Our target is a putative crossover junction endodeoxyribonuclease from a viral metagenome, and the sequence we use may be just one domain of it.

Target sequence: MNILSFDPALTTGWASLWHEMGEPIHIVSSGSFTLAKAGFGERMWDFSLRVGDLIILLKPTFVIAEEVTFAAKKGNHQVRRLHSGLRAIIALQTWKRRGMEANFMAASSARKTIGVGGGASKDEVAQHLKSMGLVEEQPVDWGNDNISDAIALGVALIKEIERDK

Its binding site is built from helices and loops, with a contribution from strands. We approach it with a minibinder of 91 residues.

Starting binder: SRLIERQLEKAEDFLTEEQVEALAEFVRENGISAKKLAFMVHQLREIAKYYEYESLEELREDLEDLAEDEEAFEEFERDGGGRDLDRDFDR

Folding the sequences together gives this model.
């Protein structure tokens, strides 16, 4: 199976994972991109193009993104619009390009699934992932929390799929 | 205190030096506890994923709102600093 995972934000991390039963999980590729300062519509367009291009290129079996279960209170709606808008675009692009629903998982659920505490620090998550024997087909920037969080989501989805067998 | 310094150091990962200084000043001026500051830093990190402050005054307004949001602070503490309190299963 081929997993494409996203940690959506102004700087979005993504990871492409490969796995077959009885084999180690491979990190095929990973990266991050930053939405330039722009109006909301222009940022949504930029994000849509980047997500769409990754899905077209990588042709994933499954797509997953972080589901955030809380929202910061803010004096305006910009945070809430961006938060919801990025996730809507991932769902839309996944449906348009692959004919399937995107998966969403809370970060704390992903951490528990891969075997760390839900309150684990960024460093604890990265160290745990490195200890799991993942095969890096391309170098992973483990210092980039956005990438590490995306990898964690993808590994968690693989483990849930295997558990359900 | 040492606990407050640790939280301010964590904030350096996503706030500018000027913004961290404003946060530190807010902590001193308002007697913010280490536990409350941990909550505030956590929330500011989540905001920074989606929003770029245009001024220190805008940041200070959010600091006041976060410090006053007792419901969110209580939820943070029940979750042990995590986000998944609603996943408590019958034992």
């Amino acid at each position: 199976m081929n997993i494409l995972s996203f940690d959506p934000a102004l700087t979005t991390g993504w990871a492409s994972l490969w796995h077959e039963m009885g084999e180690p999980i491979h990190i095929v590729s990973s990266g991050s991109f930053t939405l330039a300062k722009a109006g909301f519509g222009e940022r949504m367009w930029d994000f849509s193009l980047r997500v769409g291009d990754l899905i077209i290129l990588l042709k994933p079996t499954f797509v997953i993104a972080e589901e955030v279960t809380f929202a910061a209170k803010k004096g305006n709606h910009q945070v809430r619009r961006l938060h919801s808008g990025l996730r809507a675009i991932i769902a839309l692009q996944t449906w348009k390009r692959r004919g399937m629903e995107a998966n969403f998982m809370a970060a704390s659920s992903a951490r528990k699934t891969i075997g760390v505490g839900g309150g684990a620090s960024k460093d604890e998550v990265a160290q745990h992932l490195k200890s799991m024997g993942l095969v890096e087909e391309q170098p992973v920037d483990w210092g980039n929390d956005n990438i590490s969080d995306a990898i964690a989501l993808g590994v968690a989805l693989i483990k849930e799929i295997e558990r359900d067998k | 205190s040492r606990l407050i310094e640790r939280q301010l150091e964590k904030a350096e990962d996503f706030l500018t030096e000027e913004q961290v200084e404003a946060l530190a000043e807010f902590v001193r001026e308002n007697g913010i506890s280490a536990k409350k500051l941990a909550f505030m830093v956590h929330q500011l990190r989540e905001i920074a994923k989606y929003y770029e402050y245009e001024s220190l005054e805008e940041l200070r307004e959010d600091l006041e709102d976060l410090a006053e949001d007792e419901e969110a602070f209580e939820e943070f503490e029940r979750d042990g600093g995590g986000r998944d309190l609603d996943r408590d299963f019958d034992r």

At the outset, the binder's third helix supplies most of the contact. Its Gln43 rests against target Phe70, Lys49 lies along target Ala9 and Leu10, and Tyr50 sits among target Ala9, Val79, Leu82, His83 and Leu86. Every structure and outcome here is a computer prediction, not an experimental observation. Each round changes the binder, starting from the best design so far.

## Round 1

We begin in the third helix, with phenylalanine in place of Gln43 and arginine in place of Lys49. The pair is predicted to improve binding, and we keep it.

Phe43 retains the contact with target Phe70 and adds Lys74. Arg49 preserves lysine's contacts while forming salt bridges to target Asp7 and Glu66 and a hydrogen bond to the Pro8 backbone. Its broad, charged tip plausibly suits this acidic spot, despite target Arg87 nearby. The binder also shifts, with its Glu46 gaining a hydrogen bond to target Thr69, so neither change can claim sole credit.

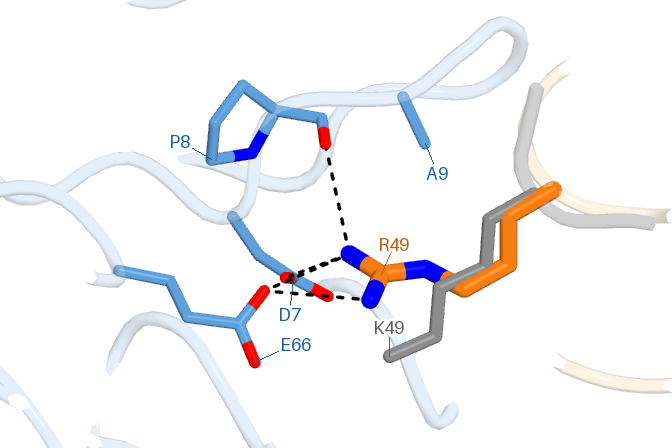
Arginine in place of Lys49 near target Asp7, Pro8, Ala9 and Glu66, with the old side chain gray, the new one orange and target residues blue. Dashes in these pictures mark polar contacts in a single prediction; the discussion ignores those that don't recur across predictions.

## Round 2

Next come histidine in place of Phe43 and leucine in place of Arg49. This design ranks far worse and is dropped.

The calculation cannot place the binder reliably, so we have no new contacts to read. Leucine cannot make arginine's salt bridges, which is one likely cost, and the more polar histidine may be another.

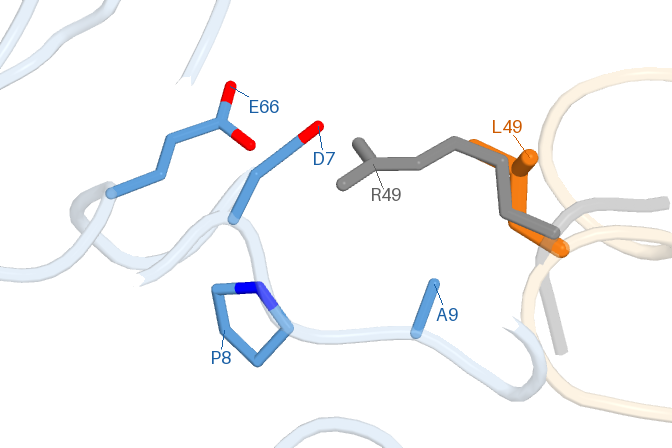
Leucine in place of Arg49, with target Asp7, Pro8, Ala9 and Glu66.

## Round 3

Now we try glutamate in place of Arg49 and, in the fifth helix, glycine in place of Ala72. The calculation strongly disfavors them.

Again the binder's placement is uncertain. Glutamate would bring a negative charge toward target Asp7 and Glu66, suggesting repulsion. The binder's Ala72 only grazes target Lys74, but glycine could loosen its helix.

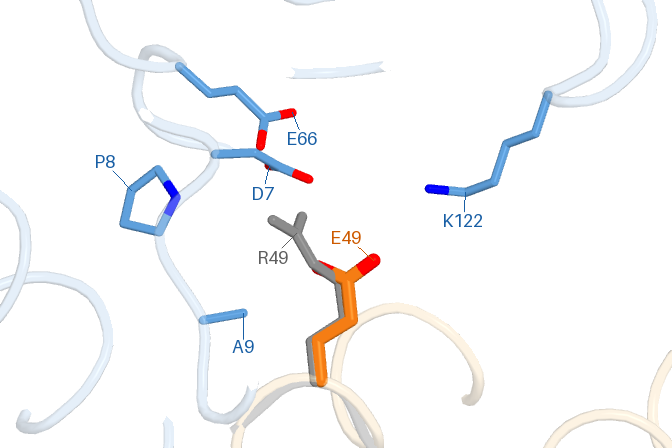
Glutamate in place of Arg49, with target Asp7, Glu66 and Lys122.

## Round 4

With methionine in place of Glu46 and arginine in place of Glu71, the design is inferior by the score and goes no further.

Binder position 71, in the fifth helix, makes no lasting contact either way. Glu46, in the third, sits near target Glu66, so removing its charge might seem helpful. But methionine keeps only the contact with target Ala71 and gives up the hydrogen bond to Thr69. The binder shifts, and its Arg49 loses the bond to target Pro8. These losses may outweigh any relief from repulsion.

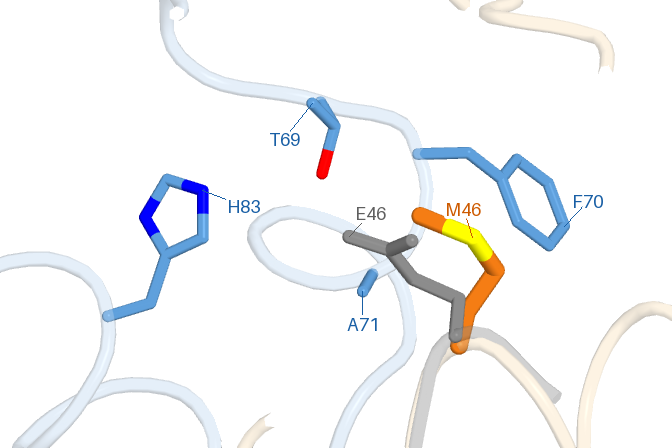
Methionine in place of Glu46, with target Thr69, Phe70 and Ala71.

## Round 5

Here we put phenylalanine in place of Ile47 and leucine in place of Glu77. Together they are predicted to boost binding greatly, and both are carried forward.

Isoleucine, in the third helix, only brushes target Val79. The larger ring lies against target Lys74, Gly75 and Val79, probably covering surface that isoleucine leaves open. Leu77, in the fifth helix, stays clear of the target, as the glutamate does. The contacts point to position 47, though the binder also moves and an indirect effect of Leu77 remains possible.

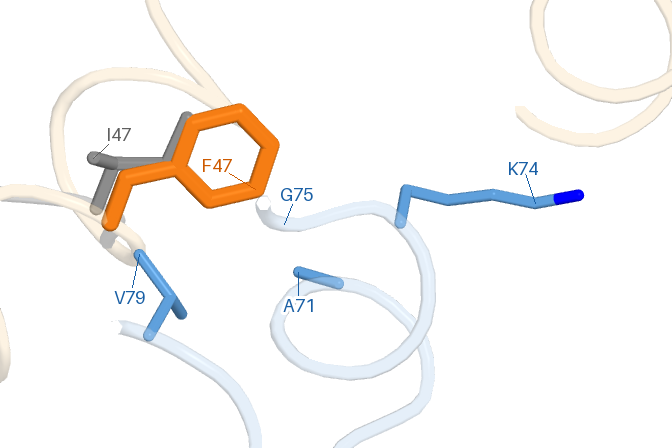
Phenylalanine in place of Ile47, with target Lys74, Gly75 and Val79.

## Round 6

We follow with tryptophan in place of Phe47 and leucine in place of Glu52. The result ranks better and becomes the best design so far.

Tryptophan keeps phenylalanine's contacts and adds a hydrogen bond to the backbone of target Ala71, something its ring NH allows. In the loop after the third helix, Leu52 gives up a salt bridge to target Arg43 and only skims Leu10. Tryptophan looks the likelier source of the gain, and that bridge appears dispensable.

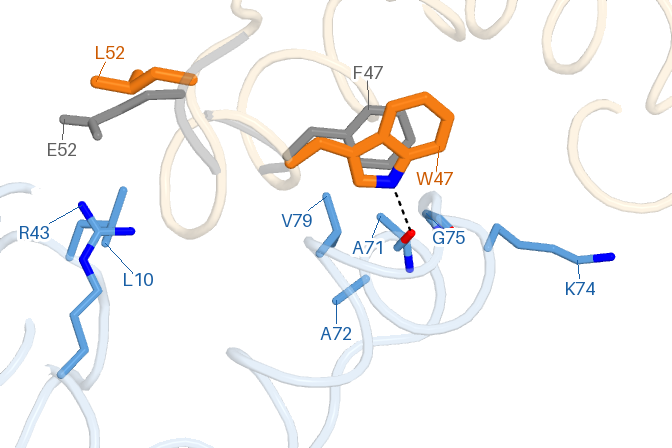
Tryptophan in place of Phe47 and leucine in place of Glu52, with target Leu10, Arg43, Ala71, Lys74 and Val79.

## Round 7

Valine in place of Phe43, together with proline in place of Glu46, is predicted to impair binding severely. We keep neither.

The short valine hardly reaches target Phe70 and Ala71, and loses Lys74. Proline retains only target Ala71, forfeiting the Thr69 hydrogen bond. It also lacks a backbone NH, so it may strain the helix that carries the interface.

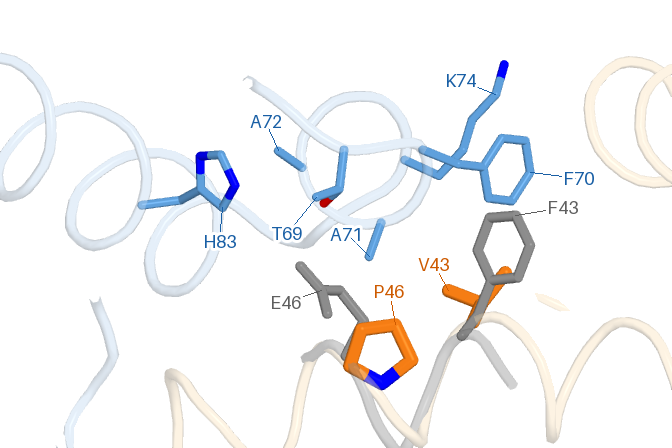
Valine in place of Phe43 and proline in place of Glu46, with target Thr69, Phe70, Ala71 and Lys74.

## Round 8

What about isoleucine in place of Trp47 and lysine in place of Arg49? The design ranks far worse and is set aside.

Both positions return to their starting residues, and the binder shifts. Ile47 is left with a glancing contact to target Val79. Lys49 stays beside target Ala9 and Leu10 but loses the links to Asp7, Glu66 and Pro8. Positive charge alone seems insufficient to reproduce arginine's network.

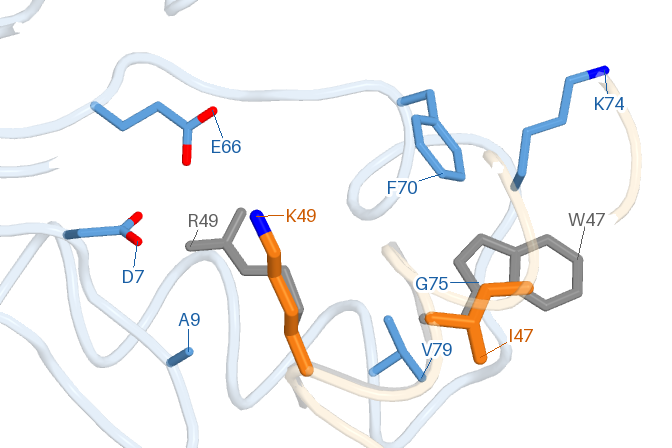
Isoleucine in place of Trp47 and lysine in place of Arg49, with target Asp7, Glu66, Lys74 and Val79.

## Round 9

This round puts leucine in place of Arg49 and histidine in place of the binder's Arg83. The calculation disfavors the pair, so it is discarded.

Leu49 holds only the backbone hydrogen bond to target Leu10, which needs no particular side chain. The new histidine, in a loop, makes just a faint contact with target Gly119. Losing arginine's interactions at position 49 is the likelier cause.

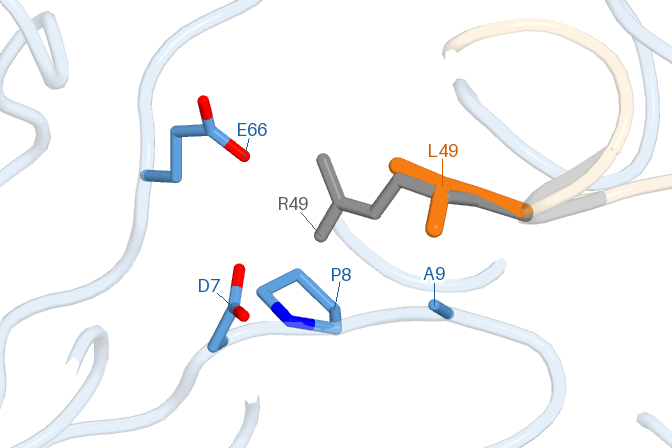
Leucine in place of Arg49, with target Asp7, Pro8, Ala9 and Glu66.

## Round 10

Glutamine in place of Glu46 and serine in place of Asp69 are predicted to diminish binding, and we leave them behind.

Although glutamine resembles glutamate in shape, it loses target Thr69 and Ala72, keeping only Ala71. Ser69, in a binder loop, cannot maintain aspartate's salt bridge to target Lys74. The binder's Tyr50 also loses its hydrogen bond to target Arg87. Any of these could contribute.

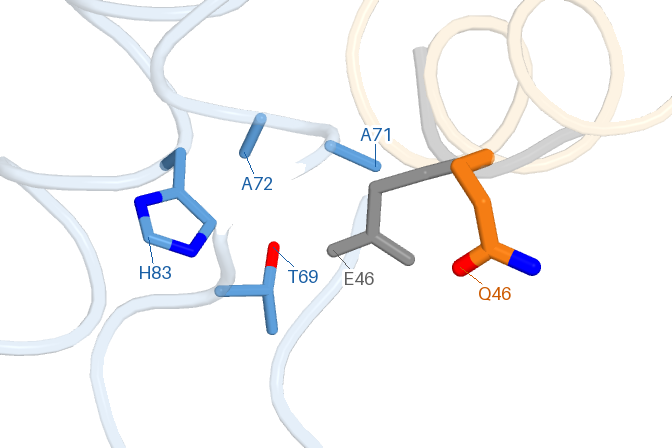
Glutamine in place of Glu46, with target Thr69, Ala71 and Ala72.

## Round 11

We turn to leucine in place of Glu46 and methionine in place of Tyr50. This version is far inferior by the score and is not retained.

Leu46 touches only target Ala71. Met50 still lies among target Ala9, Val79, Leu82 and His83, but misses Leu86 and loses tyrosine's hydrogen bonds to Pro8, His83 and Arg87. This pocket appears to want polar bonding as well as hydrophobic bulk.

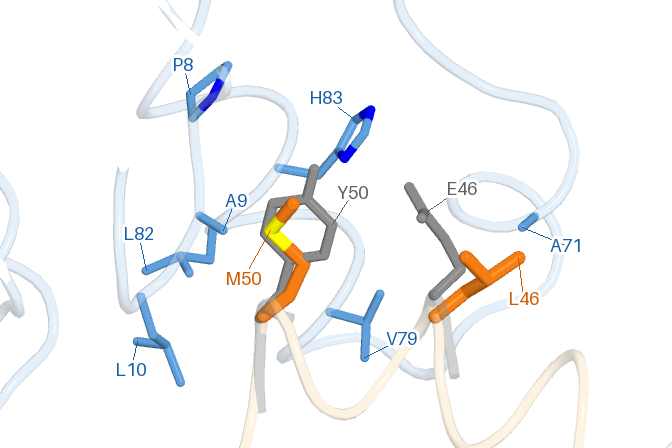
Leucine in place of Glu46 and methionine in place of Tyr50, with target Pro8, Ala71, Val79, Leu82 and His83.

## Round 12

With threonine in place of Glu46 and histidine in place of Tyr51, the design ranks worse. The best design so far stands.

His51, just past the third helix, preserves the contact with target Gln78. Thr46 keeps target Ala71 and Ala72 but seems too short to reach Thr69. As with the other replacements at 46 so far, the binder's Arg49 loses its bond to target Pro8, suggesting that Glu46 helps hold its neighbor in position.

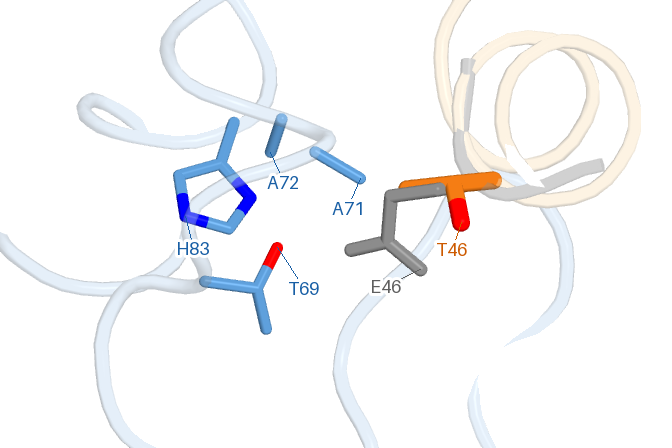
Threonine in place of Glu46, with target Thr69, Ala71 and Ala72.

## Round 13

Now take leucine in place of Tyr50 and tryptophan in place of Tyr51. The predicted result is a large drop in binding, and we reject it.

Trp51 adds nothing beyond the existing contact with target Gln78. Leu50 keeps target Val79, Leu82 and His83, but loses Ala9, Leu86 and all of tyrosine's hydrogen bonds. As with methionine, a nonpolar side chain seems to do only part of the job.

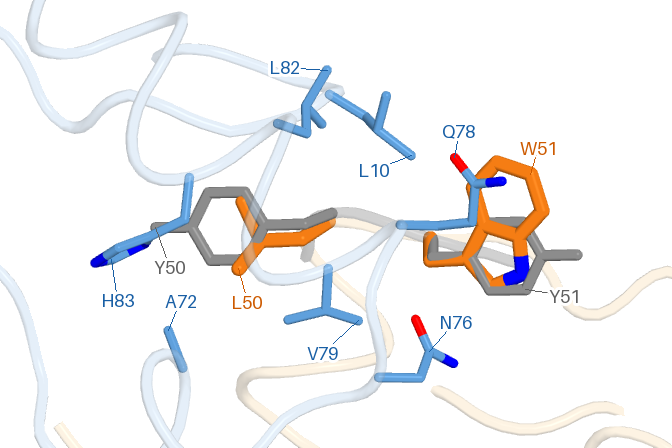
Leucine in place of Tyr50 and tryptophan in place of Tyr51, with target Gln78, Val79, Leu82 and His83.

## Round 14

Aspartate in place of Glu46 comes with arginine in place of Glu75. They are heavily disfavored by the calculation and are dropped.

No dependable arrangement of the complex emerges. Aspartate keeps the charge but may fall short of target Thr69, while arginine alters a fifth-helix residue that rests against target Phe70. We cannot tell which matters more.

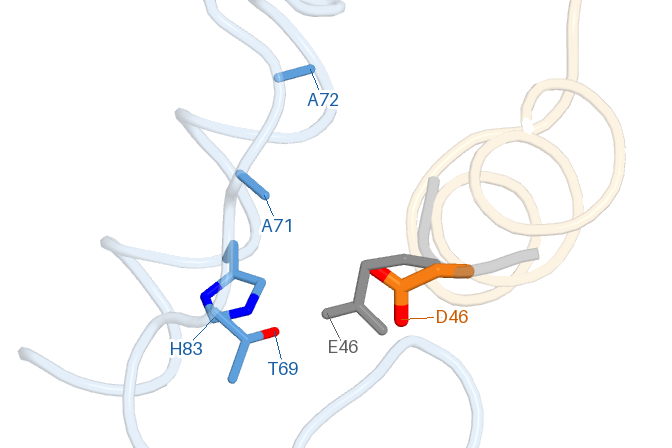
Aspartate in place of Glu46, with target Thr69, Ala71 and Ala72.

## Round 15

Next we have arginine in place of Tyr50 and aspartate in place of Tyr51. The design ranks far worse, so neither stays.

Without a trustworthy placement, we have only chemistry to go on. Both aromatic rings give way to charges, and Arg50 would face a largely hydrophobic pocket bordered by target Arg87, probably a poor match.

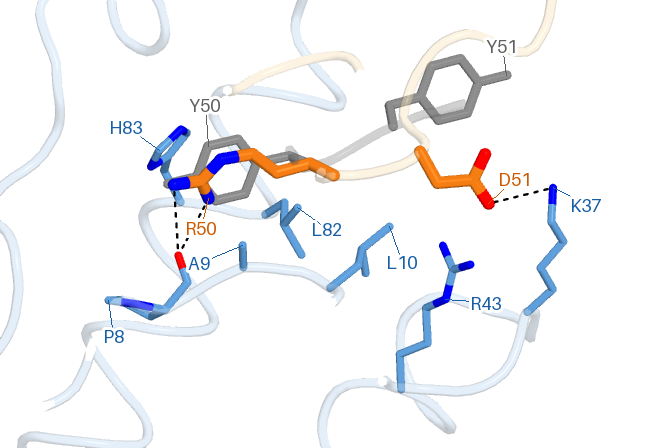
Arginine in place of Tyr50 and aspartate in place of Tyr51, with target Pro8, Ala9, Leu82 and His83.

## Round 16

Valine in place of Arg49 and valine in place of Glu75 are predicted to diminish binding sharply. We discard both.

Val75 still touches target Phe70. Val49 keeps target Ala9 and the backbone bond to Leu10, but the salt bridges and the Pro8 bond disappear. The binder's Glu46 also loses close contact with target Thr69 and Ala72, so the disruption seems to spread along the helix.

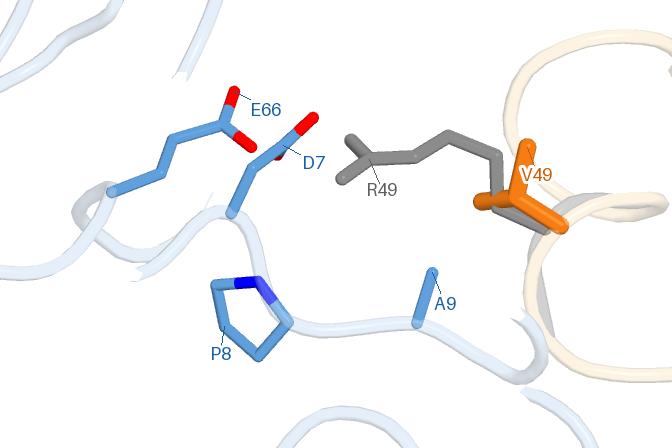
Valine in place of Arg49, with target Asp7, Pro8, Ala9 and Glu66.

## Round 17

We try glutamine in place of Phe43 and lysine in place of Arg49. The pair is much inferior by the score and is not kept.

This reverses round 1, and the binder shifts. Gln43 touches target Ala72 rather than Phe70, Ala71 and Lys74. Lys49 makes no salt bridge and lies near the like-charged target Lys122, while the binder's Glu46 loses its bond to target Thr69. Trp47 apparently cannot compensate.

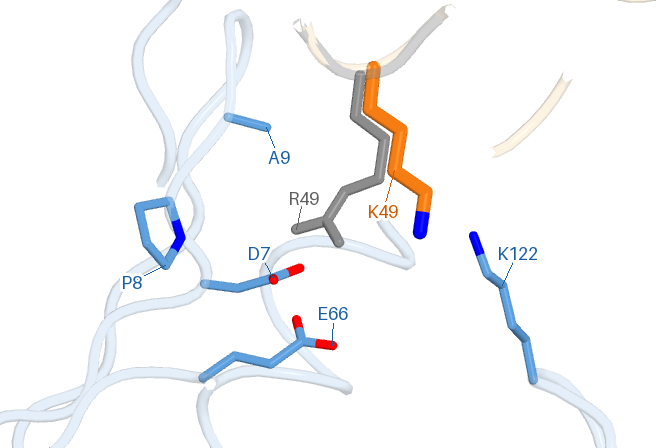
Lysine in place of Arg49, with target Asp7, Glu66 and Lys122.

## Round 18

Here the changes are methionine in place of Phe43 and glutamate in place of Asp69. Predicted binding is essentially unchanged, and the best design so far stays.

Met43 keeps target Ala71 and Lys74 but loses Phe70. Glu69 only grazes target Lys74, without the salt bridge. It seems that a long nonpolar side chain can serve at 43, and that the bridge is not essential.

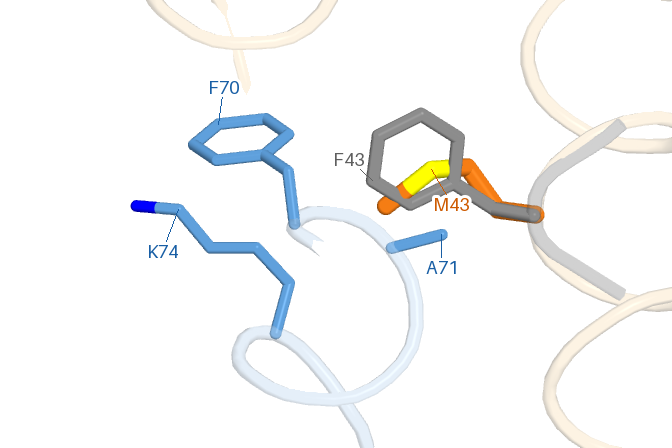
Methionine in place of Phe43, with target Phe70, Ala71 and Lys74.

## What this target wants

The best design overall comes from round 6. It carries Phe43, Trp47, Arg49, Leu52 and Leu77, ranks far better than the start, and has a confidently predicted interface.

Final binder: SRLIERQLEKAEDFLTEEQVEALAEFVRENGISAKKLAFMVHFLREWARYYLYESLEELREDLEDLAEDEEAFEEFLRDGGGRDLDRDFDR

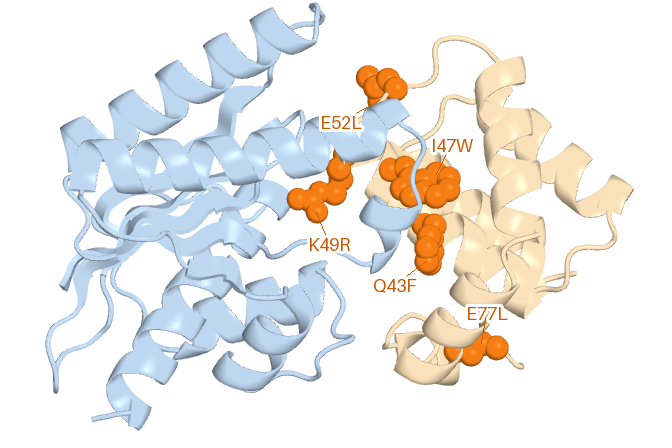
The final complex, with the target pale blue, the binder pale orange and side chains that differ from the start as orange spheres.

Because changes came in pairs, the lessons for individual positions are inferences. The predictions favor an interface carried by the binder's third helix. At 43, they favor a sizable nonpolar side chain, phenylalanine or perhaps methionine, beside target Ala71 and Lys74. At 46 they favor glutamate, bonded to target Thr69 despite the nearby Glu66. At 47 they favor a large aromatic over target Lys74, Gly75 and Val79, with tryptophan also bonding to the Ala71 backbone. Position 49 calls for arginine, engaging target Asp7, Glu66 and Pro8, and position 50 for tyrosine, combining hydrophobic contact with hydrogen bonds. The salt bridges from binder positions 52 and 69 look less important.

The calculations argue against small or polar residues at 43, replacing Glu46, shrinking 47, putting lysine, an acid or a nonpolar residue at 49, and trading Tyr50 for an aliphatic or charged side chain.